# Side-chain swaps in a nanobody directed at a bacterial RNA helicase

The target is an RNA helicase from Pseudomonadota, possibly a single domain of it. The site spans helices, strands and loops, and combines exposed hydrophobic side chains with charged and polar groups.

Target sequence: MNELDTVVDWMLIRLNQDTCLYQDDVIDYLIKANLEHLTAENAEGNQVLRDKVLAVFKQKTLDDVVWVQRGLYWRFRVLEDEPSRMARW

Starting binder, a 122-residue nanobody: QVQLVESGGGMVQPGGSLRLSCAASGFSVSSSGMSWVRRAPGKGPEWVSTIIGRDGTTYYADSVKGRFTISRDNAKNTLYLQMNSLKPEDTALYYCARGILLGPGRIGLVHWGQGTQVTVSS

Modelled complex:
């Protein structure tokens, strides 16, 4: 199992356990696991996940998960959500 | 309307095999995680297995790993559970569910079918 699959598996397990998954918690995990090369800096200078991690996560979660912009976390979709993978709240 | 209809249950001796089916309508099984959950007599629901993603990544509860296989047929919009080496403790009402379940935490939050009974006894 390659490192991207390992990281995304951890994300899925954590999301399922807690019903939400904060990006900062994933970044903390990556740093502690010596996988900081899977992070990047965004235009505002903040540490974020690299696109290749997000791409695998998207391929595995498809329509089941949304990104909540205001709280910087993922959660499972509810019926009230718009058909996008992004939610404001 | 989302509908899930389970079938393929029955009585079987210990060590036997069964294949459960779940016919889905109102959504595509290829666009969502799909799961099996079971409820034994007098007990709460127990997560069994989940299949997710475009490539069909699978997860299993420790109690069934190596004996059960989850799969799906996107053309028939149907989820399957192949159960081998069945034990008396596998006796339960088996439900399929739409969603990514990787343990007990979300079982009450998803839509289930009516269930199909599996009974393992000598």
């Amino acid at each position: 199992m390659n490192e991207l699959d390992t990281v995304v598996d951890w994300m899925l397990i954590r999301l399922n356990q807690d019903t939400c998954l904060y990006q900062d918690d994933v970044i903390d995990y990556l740093i502690k696991a010596n996988l900081e090369h899977l992070t990047a800096e965004n235009a505002e200078g903040n540490q974020v996940l690299r696109d290749k991690v997000l791409a695998v996560f998207k391929q595995k979660t498809l329509d089941d998960v949304v990104w909540v912009q205001r709280g910087l976390y993922w959660r499972f979709r509810v019926l009230e959500d718009e058909p996008s993978r992004m939610a404001r709240w | 309307q989302v509908q899930l209809v389970e079938s393929g249950g029955g009585m079987v001796q210990p060590g036997g095999s069964l294949r459960l089916s779940c016919a889905a309508s109102g959504f595509s099984v290829s666009s969502s995680g799909m799961s099996w959950v079971r409820r034994a007599p007098g007990k709460g629901p127990e997560w069994v297995s989940t299949i997710i993603g475009r490539d069909g990544t699978t997860y299993y509860a420790d109690s069934v790993k190596g004996r059960f296989t989850i799969s799906r047929d996107n053309a028939k919009n149907t989820l399957y559970l192949q159960m081998n080496s069945l034990k008396p403790e596998d006796t339960a009402l088996y439900y399929c569910a739409r969603g990514i379940l990787l343990g007990p935490g979300r079982i009450g939050l998803v839509h289930w079918g009516q269930g199909t009974q599996v009974t393992v006894s000598s």

All structures and binding outcomes described here are computed, and none is measured. Residues are numbered sequentially along each chain, not by an antibody scheme. Each variant is made from, and compared with, the best design so far, called the working design.

In the starting model, binder Ser32 and Gly33 in CDR1 hydrogen-bond to target Asp64. CDR2 surrounds target Lys60: binder Ile52 lies against it, Gly53 bonds to its backbone, Asp55 forms a salt bridge and Thr57 adds a hydrogen bond. Binder Arg54 and Tyr59 hydrogen-bond to target Gln59 and Asp9, respectively. In CDR3, binder Ile100, Leu102 and Arg106 together cover target Leu12, Asn16, Thr61, Asp64 and Phe76.

## Ile100 to Phe

Ile100 to Phe lowers predicted binding relative to the working design. Binder Ile100 rests against target Thr61, Asp64 and Phe76, whereas the variant cannot be placed reliably. The ring may fit less readily here, and Ile stays.

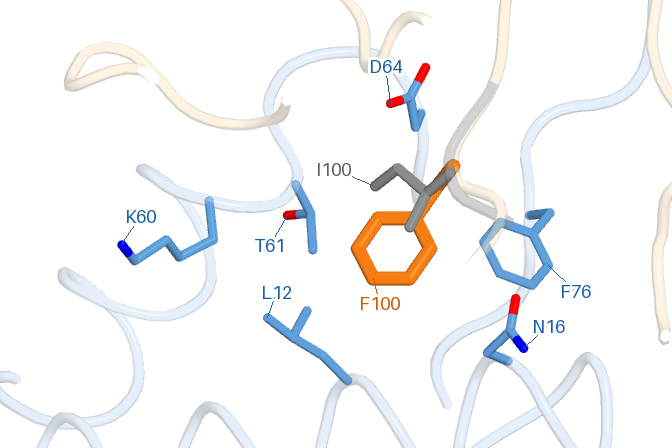
Binder Ile100 (gray) to Phe (orange), with target residues including Thr61, Asp64 and Phe76 in blue. Dashes in these pictures mark polar contacts in a single prediction; the text goes by what most predictions agree on, which may be fewer bonds.

## Ile100 to Thr

Should Ile100 to Thr be adopted, the target is expected to be held far more weakly. No dependable binding geometry emerges. Thr is branched like Ile but smaller and polar, which suggests that the patch around target Phe76 needs hydrophobic bulk. The swap is dropped.

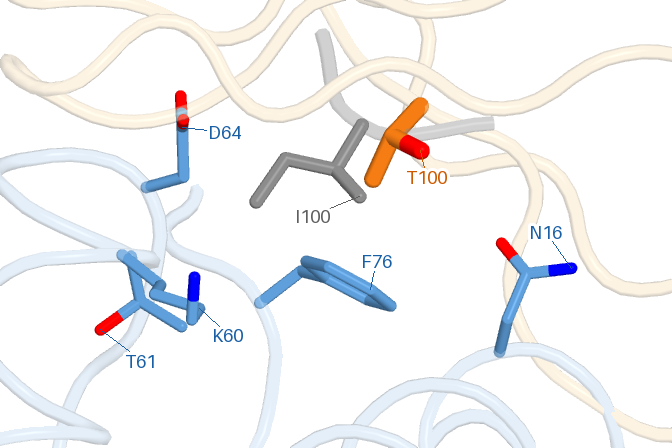
Ile100 to Thr, laid onto the earlier pose near target Thr61, Asp64 and Phe76.

## Arg54 to Ser and Val110 to Tyr

For Arg54 to Ser with Val110 to Tyr, the predicted change in binding is an increase. Binder Ser54 keeps the backbone hydrogen bond to target Gln59 and adds a further bond to that residue. Binder Val110 has no lasting contact, but Tyr reaches far enough to hydrogen-bond to target Asp64 and lie against Asp64 and Arg77.

Elsewhere, binder Arg98 gains a salt bridge to target Asp63 and binder Ile107 meets target Thr19, while binder Ser32 loses its hydrogen bond. Neither swap can be credited alone, and both enter the working design.

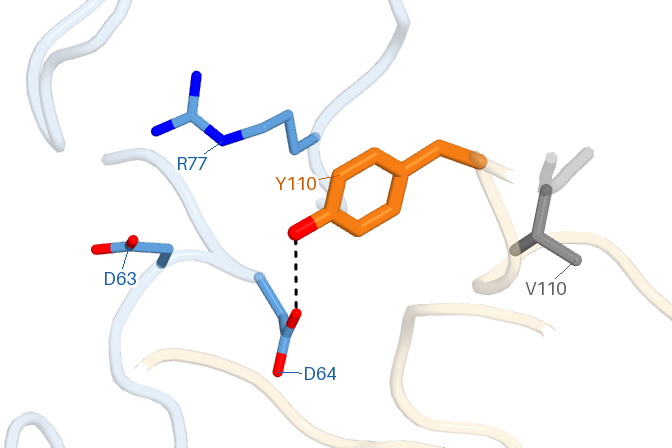
Val110 to Tyr beside target Asp63, Asp64 and Arg77, with the old binder laid onto the new pose.

## Gly53 to Phe

Gly53 to Phe leaves the nanobody a much weaker predicted binder. Binder Gly53 bonds backbone to backbone with target Lys60, and the variant finds no convincing placement. So close an approach probably leaves no room for a ring. Gly is kept.

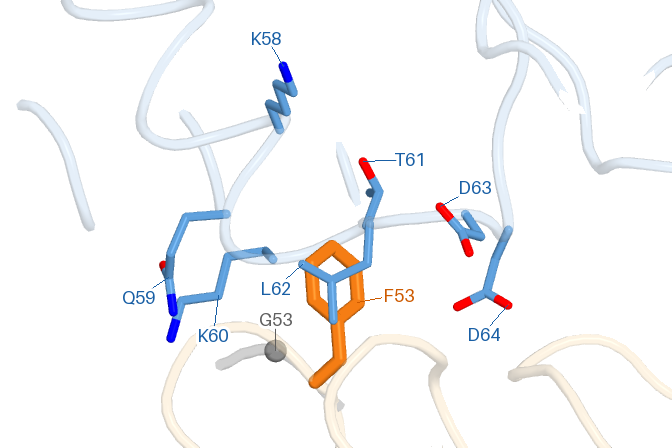
Gly53 to Phe, laid onto the earlier pose near target Gln59, Lys60 and Leu62.

## Ser32 to Tyr and Ile100 to Phe

With Ser32 to Tyr and Ile100 to Phe, modelled binding weakens sharply. Binder Ser32 only grazes target Leu62 and Asp64, and binder Ile100 also adjoins that aspartate. The added rings may crowd this region, but the complex is too uncertain to apportion blame. Neither is retained.

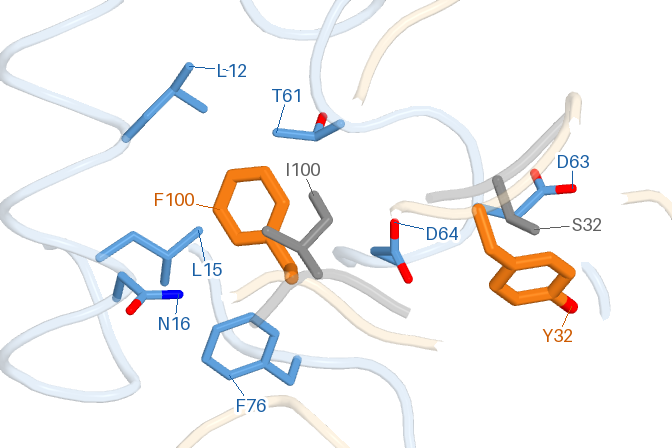
Ser32 to Tyr and Ile100 to Phe near target Thr61, Asp63, Asp64 and Phe76.

## Ser32 to Lys

The predicted effect of Ser32 to Lys on binding is strongly negative. A positive charge might seem suited to target Asp63 and Asp64, yet the light contact of Ser gives way to a poorly defined complex. Space may matter more than charge here, and Ser stays.

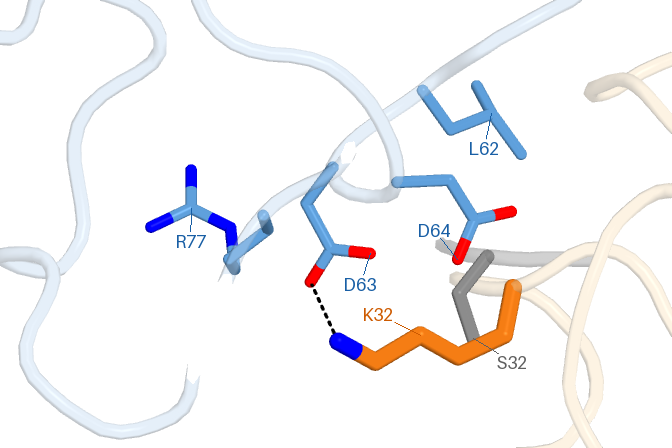
Ser32 to Lys with target Leu62, Asp63, Asp64 and Arg77.

## Thr57 to Ser and Tyr110 to His

After Thr57 to Ser and Tyr110 to His, computed binding deteriorates greatly. The original binder residues hydrogen-bond to target Lys60 and Asp64, respectively. Their smaller replacements could in principle do likewise, but no reliable arrangement is found and the cause remains unresolved. Both swaps are discarded.

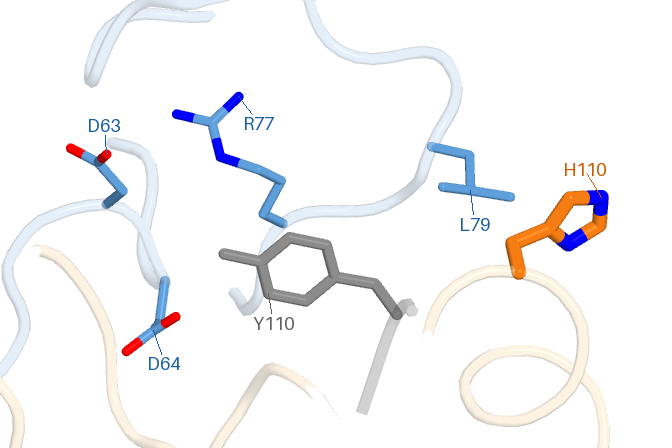
Tyr110 to His, laid onto the earlier pose near target Asp64, Arg77 and Leu79.

## Ile107 to Gln

Should Ile107 to Gln be adopted, the target is expected to be held far more tightly. Binder Gln107 preserves the packing of Ile against target Thr19 and Phe76 and adds a hydrogen bond to the backbone of target Asn16. Its methylene groups apparently supply enough nonpolar surface while its amide satisfies a polar partner. Gln107 joins the working design.

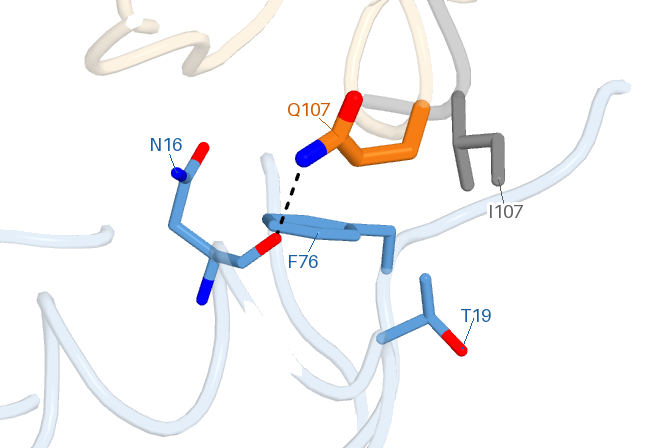
Ile107 to Gln with target Asn16, Thr19 and Phe76.

## Tyr59 to Met

The computed change in binding for Tyr59 to Met is a decrease. In the working design, binder Tyr59 only brushes target Asp9 and Leu12, and Met makes no consistent contact. The rigid ring may help shape the edge of the interface, and Tyr is retained.

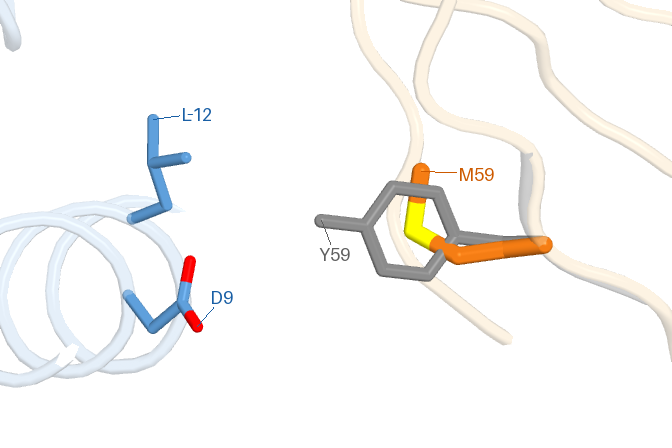
Binder Tyr59 to Met with target Asp9 and Leu12.

## Ser54 to Gly

Ser54 to Gly makes the nanobody a weaker binder in the prediction. The hydrogen bonds to target Gln59 give way to glancing contacts. Binder Gly53 and Thr57 also lose their bonds to target Lys60, although binder Asp55 gains packing against it. Added flexibility plausibly loosens the CDR2 turn, and Ser stays.

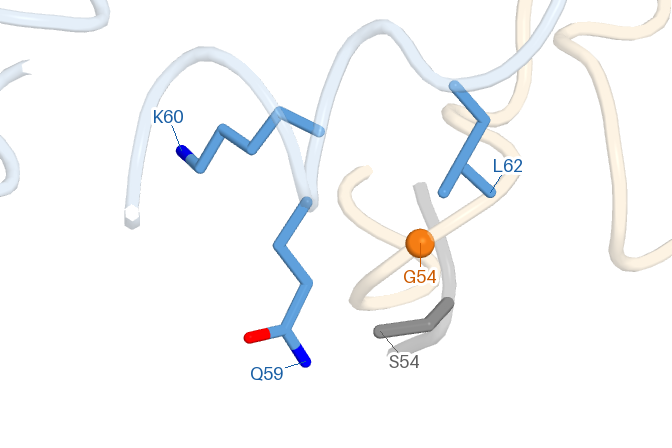
Ser54 to Gly with target Gln59, Lys60 and Leu62.

## Gly108 to Phe

With Gly108 to Phe, predicted binding falls steeply. Binder Gly108 skims target Phe76, so aromatic stacking is conceivable, but the variant has no trustworthy docking geometry. The loop may need the small size or unusual backbone angles of glycine, which is kept.

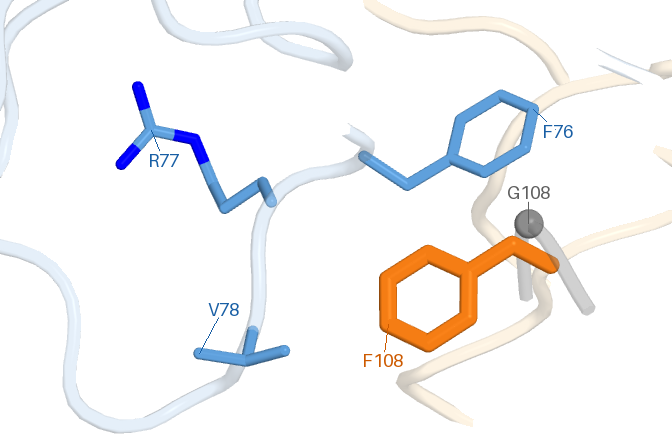
Gly108 to Phe, laid onto the earlier pose near target Phe76, Arg77 and Val78.

## Gly53 to Leu and Ser54 to Asn

The joint effect of Gly53 to Leu and Ser54 to Asn on modelled binding is strongly negative. Binder Leu53 meets target Leu62, binder Asn54 bonds to and lies against target Gln59, and binder Ser32 regains its bond to target Asp64. However, the backbone pairing with target Gln59 and Lys60 disappears, along with binder Thr57's hydrogen bond and binder Ile100's contact with target Phe76. The new contacts seem a poor substitute, and both swaps are dropped.

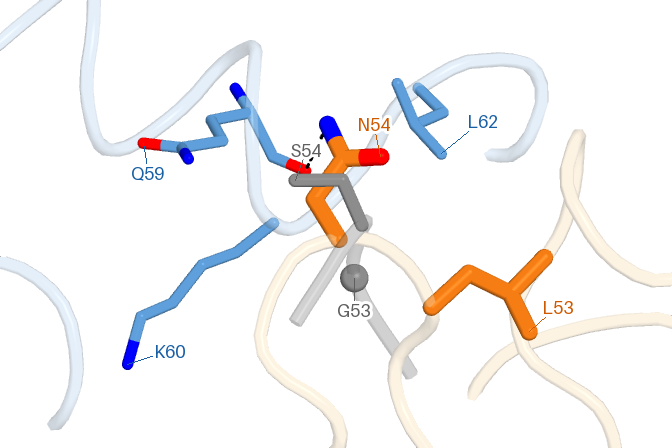
Gly53 to Leu and Ser54 to Asn with target Gln59, Lys60 and Leu62.

## Asp55 to Tyr and Tyr110 to Lys

Asp55 to Tyr with Tyr110 to Lys puts predicted binding far below that of the working design. Binder position 55 trades its salt bridge with target Lys60 for packing against target Gln59. Binder position 110 leaves target Asp64 and Arg77 for Leu79.

Binder Ser31 and Arg98 also lose bonds to target Asp63, and binder Thr57 releases target Lys60, though binder Ser32 bonds to target Asp64 again. The net loss of polar contacts probably explains the result, but cannot be assigned to either swap. Neither is kept.

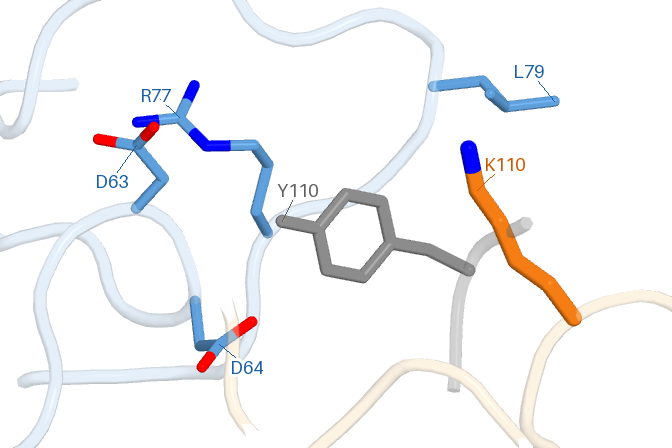
Tyr110 to Lys with target Asp63, Asp64, Arg77 and Leu79.

## Gly99 to Tyr

If Gly99 to Tyr is adopted, the predicted hold on the target is far weaker. Binder Gly99 makes marginal contact with target Asp64, and the variant yields no credible complex. A ring may disturb the flanking binder residues Arg98 and Ile100, so Gly remains.

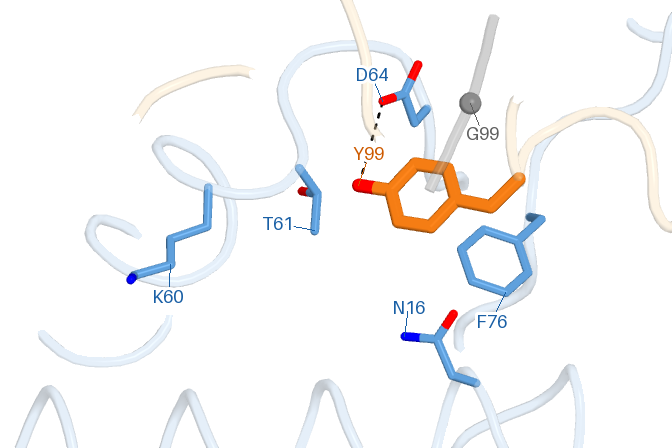
Gly99 to Tyr near target Thr61, Asp64 and Phe76.

## Gln107 to Arg

For Gln107 to Arg, the predicted change in binding is a decrease. Binder Arg107 bonds to the backbones of target Asn16 and Gln17 and lies against Gln17 and Thr19. However, neither it nor binder Ile100 now packs against target Phe76. Covering that ring appears to be worth more than extra hydrogen bonding, and Gln stays.

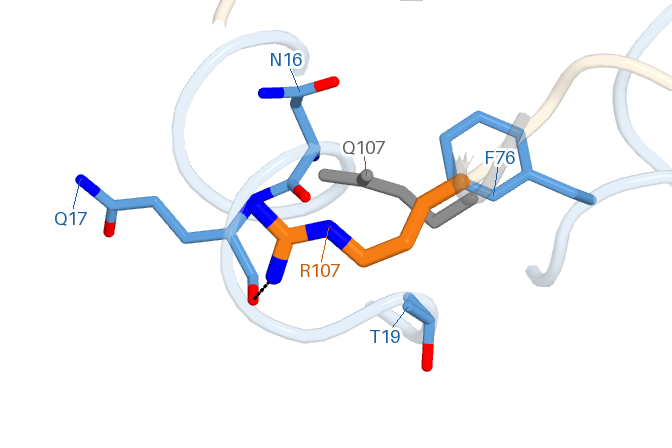
Gln107 to Arg with target Asn16, Gln17, Thr19 and Phe76.

## Ser32 to Asp

Ser32 to Asp leaves a much weaker predicted binder. Ser sits lightly against target Leu62 and Asp64, while the variant's position is uncertain. Repulsion from the target's aspartates is possible, but Lys fares badly too, so intolerance of larger or charged groups is the more consistent reading. Ser is retained.

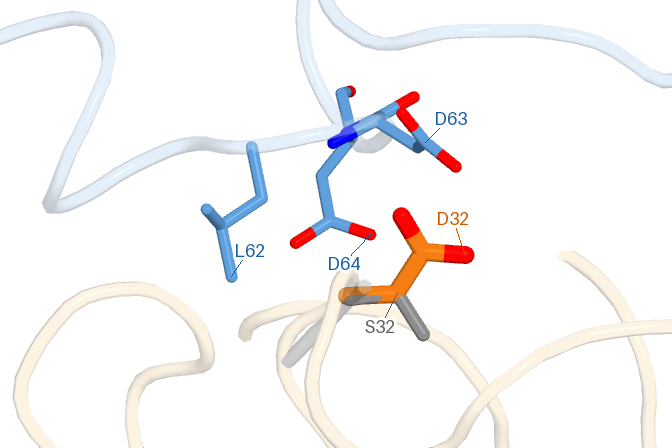
Ser32 to Asp, laid onto the earlier pose near target Leu62, Asp63 and Asp64.

## Ser32 to Asn and Ile52 to Trp

With Ser32 to Asn and Ile52 to Trp, computed binding weakens greatly. The swaps add bulk beside target Asp64 and Lys60, respectively. No well-defined complex results, so contacts cannot show which is responsible, and both are set aside.

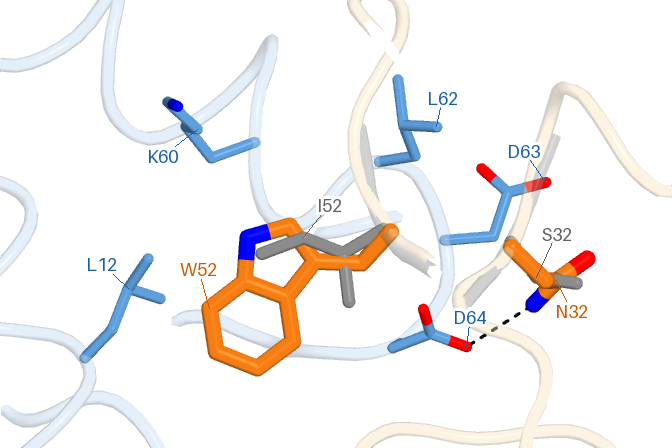
Ser32 to Asn and Ile52 to Trp near target Leu12, Lys60, Leu62 and Asp64.

## Ile52 to Trp

The effect of Ile52 to Trp alone on predicted binding is strongly negative. Where Ile lies against target Lys60, Trp reaches target Leu12 and bonds to the Lys60 backbone, and binder Tyr110 gains contact with target Val78. Yet binder Gly53 and Thr57 lose their bonds to target Lys60, and binder Ser54 loses a bond to target Gln59. The indole probably displaces CDR2, which could also account for the preceding result. Ile stays.

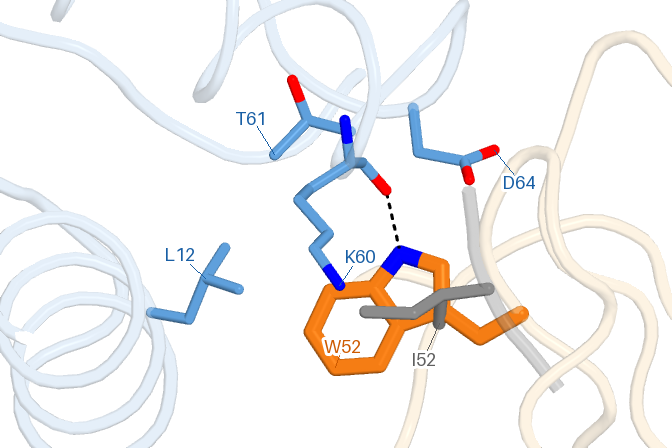
Ile52 to Trp with target Leu12, Lys60, Thr61 and Asp64.

## Ile100 to Phe in the current working design

After Ile100 to Phe, predicted binding holds about steady versus the working design. Binder Phe100 retains contact with target Thr61, Asp64 and Phe76 and adds Leu12. Binder Ser32 gains a bond to target Asp64, while binder Arg98 loses its salt bridge to target Asp63, so gains and losses may cancel. The same swap is unfavorable in the starting design, suggesting that tolerance depends on the surrounding interface. With no clear gain, Ile remains.

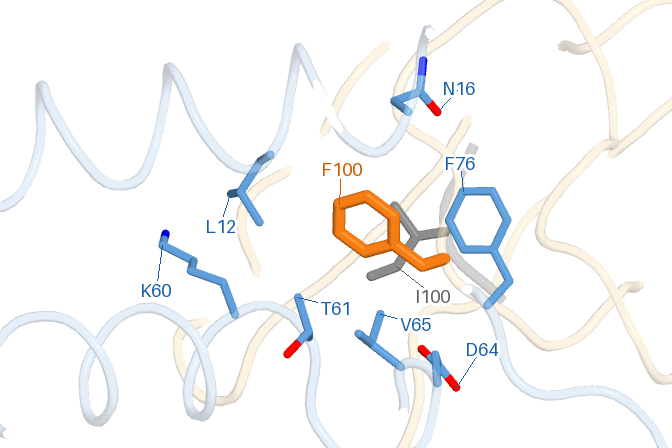
Ile100 to Phe near target Leu12, Thr61, Asp64 and Phe76.

## The final design

The best design carries Arg54 to Ser, Ile107 to Gln and Val110 to Tyr. Its predicted binding is far better than that of the starting design, and its interface is modelled with moderate confidence.

Final sequence: QVQLVESGGGMVQPGGSLRLSCAASGFSVSSSGMSWVRRAPGKGPEWVSTIIGSDGTTYYADSVKGRFTISRDNAKNTLYLQMNSLKPEDTALYYCARGILLGPGRQGLYHWGQGTQVTVSS

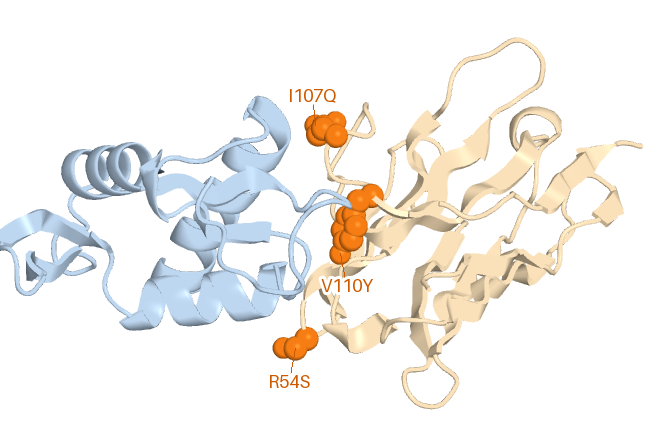
The final complex, with the target pale blue, the binder pale orange and the side chains that differ from the start as orange spheres.

## What this target wants from a binder

The predictions favor a compact CDR2 whose backbone pairs with target Gln59 and Lys60. On the binder, this means aliphatic Ile52, Gly53, small polar Ser54, acidic Asp55 and hydroxyl-bearing Thr57, with aromatic Tyr59 at the edge.

Around target Phe76, they favor hydrophobic bulk at binder position 100, either Ile or, in some contexts, Phe. Binder Gln107, the clearest isolated gain, combines packing on that ring with a bond to the target's Asn16 backbone, while binder Leu102 covers target Leu12. The target's acidic Asp63 and Asp64 are met by binder Ser31, the Gly33 backbone, basic Arg98 and Tyr110, whose side chain both packs and hydrogen-bonds.

The predictions disfavor rings in place of binder Gly53, Gly99 or Gly108, either charge at binder position 32, Trp at 52, Gly at 54 and Thr at 100. They also disfavor new contacts that come at the cost of the CDR2 backbone pairing or the packing against target Phe76.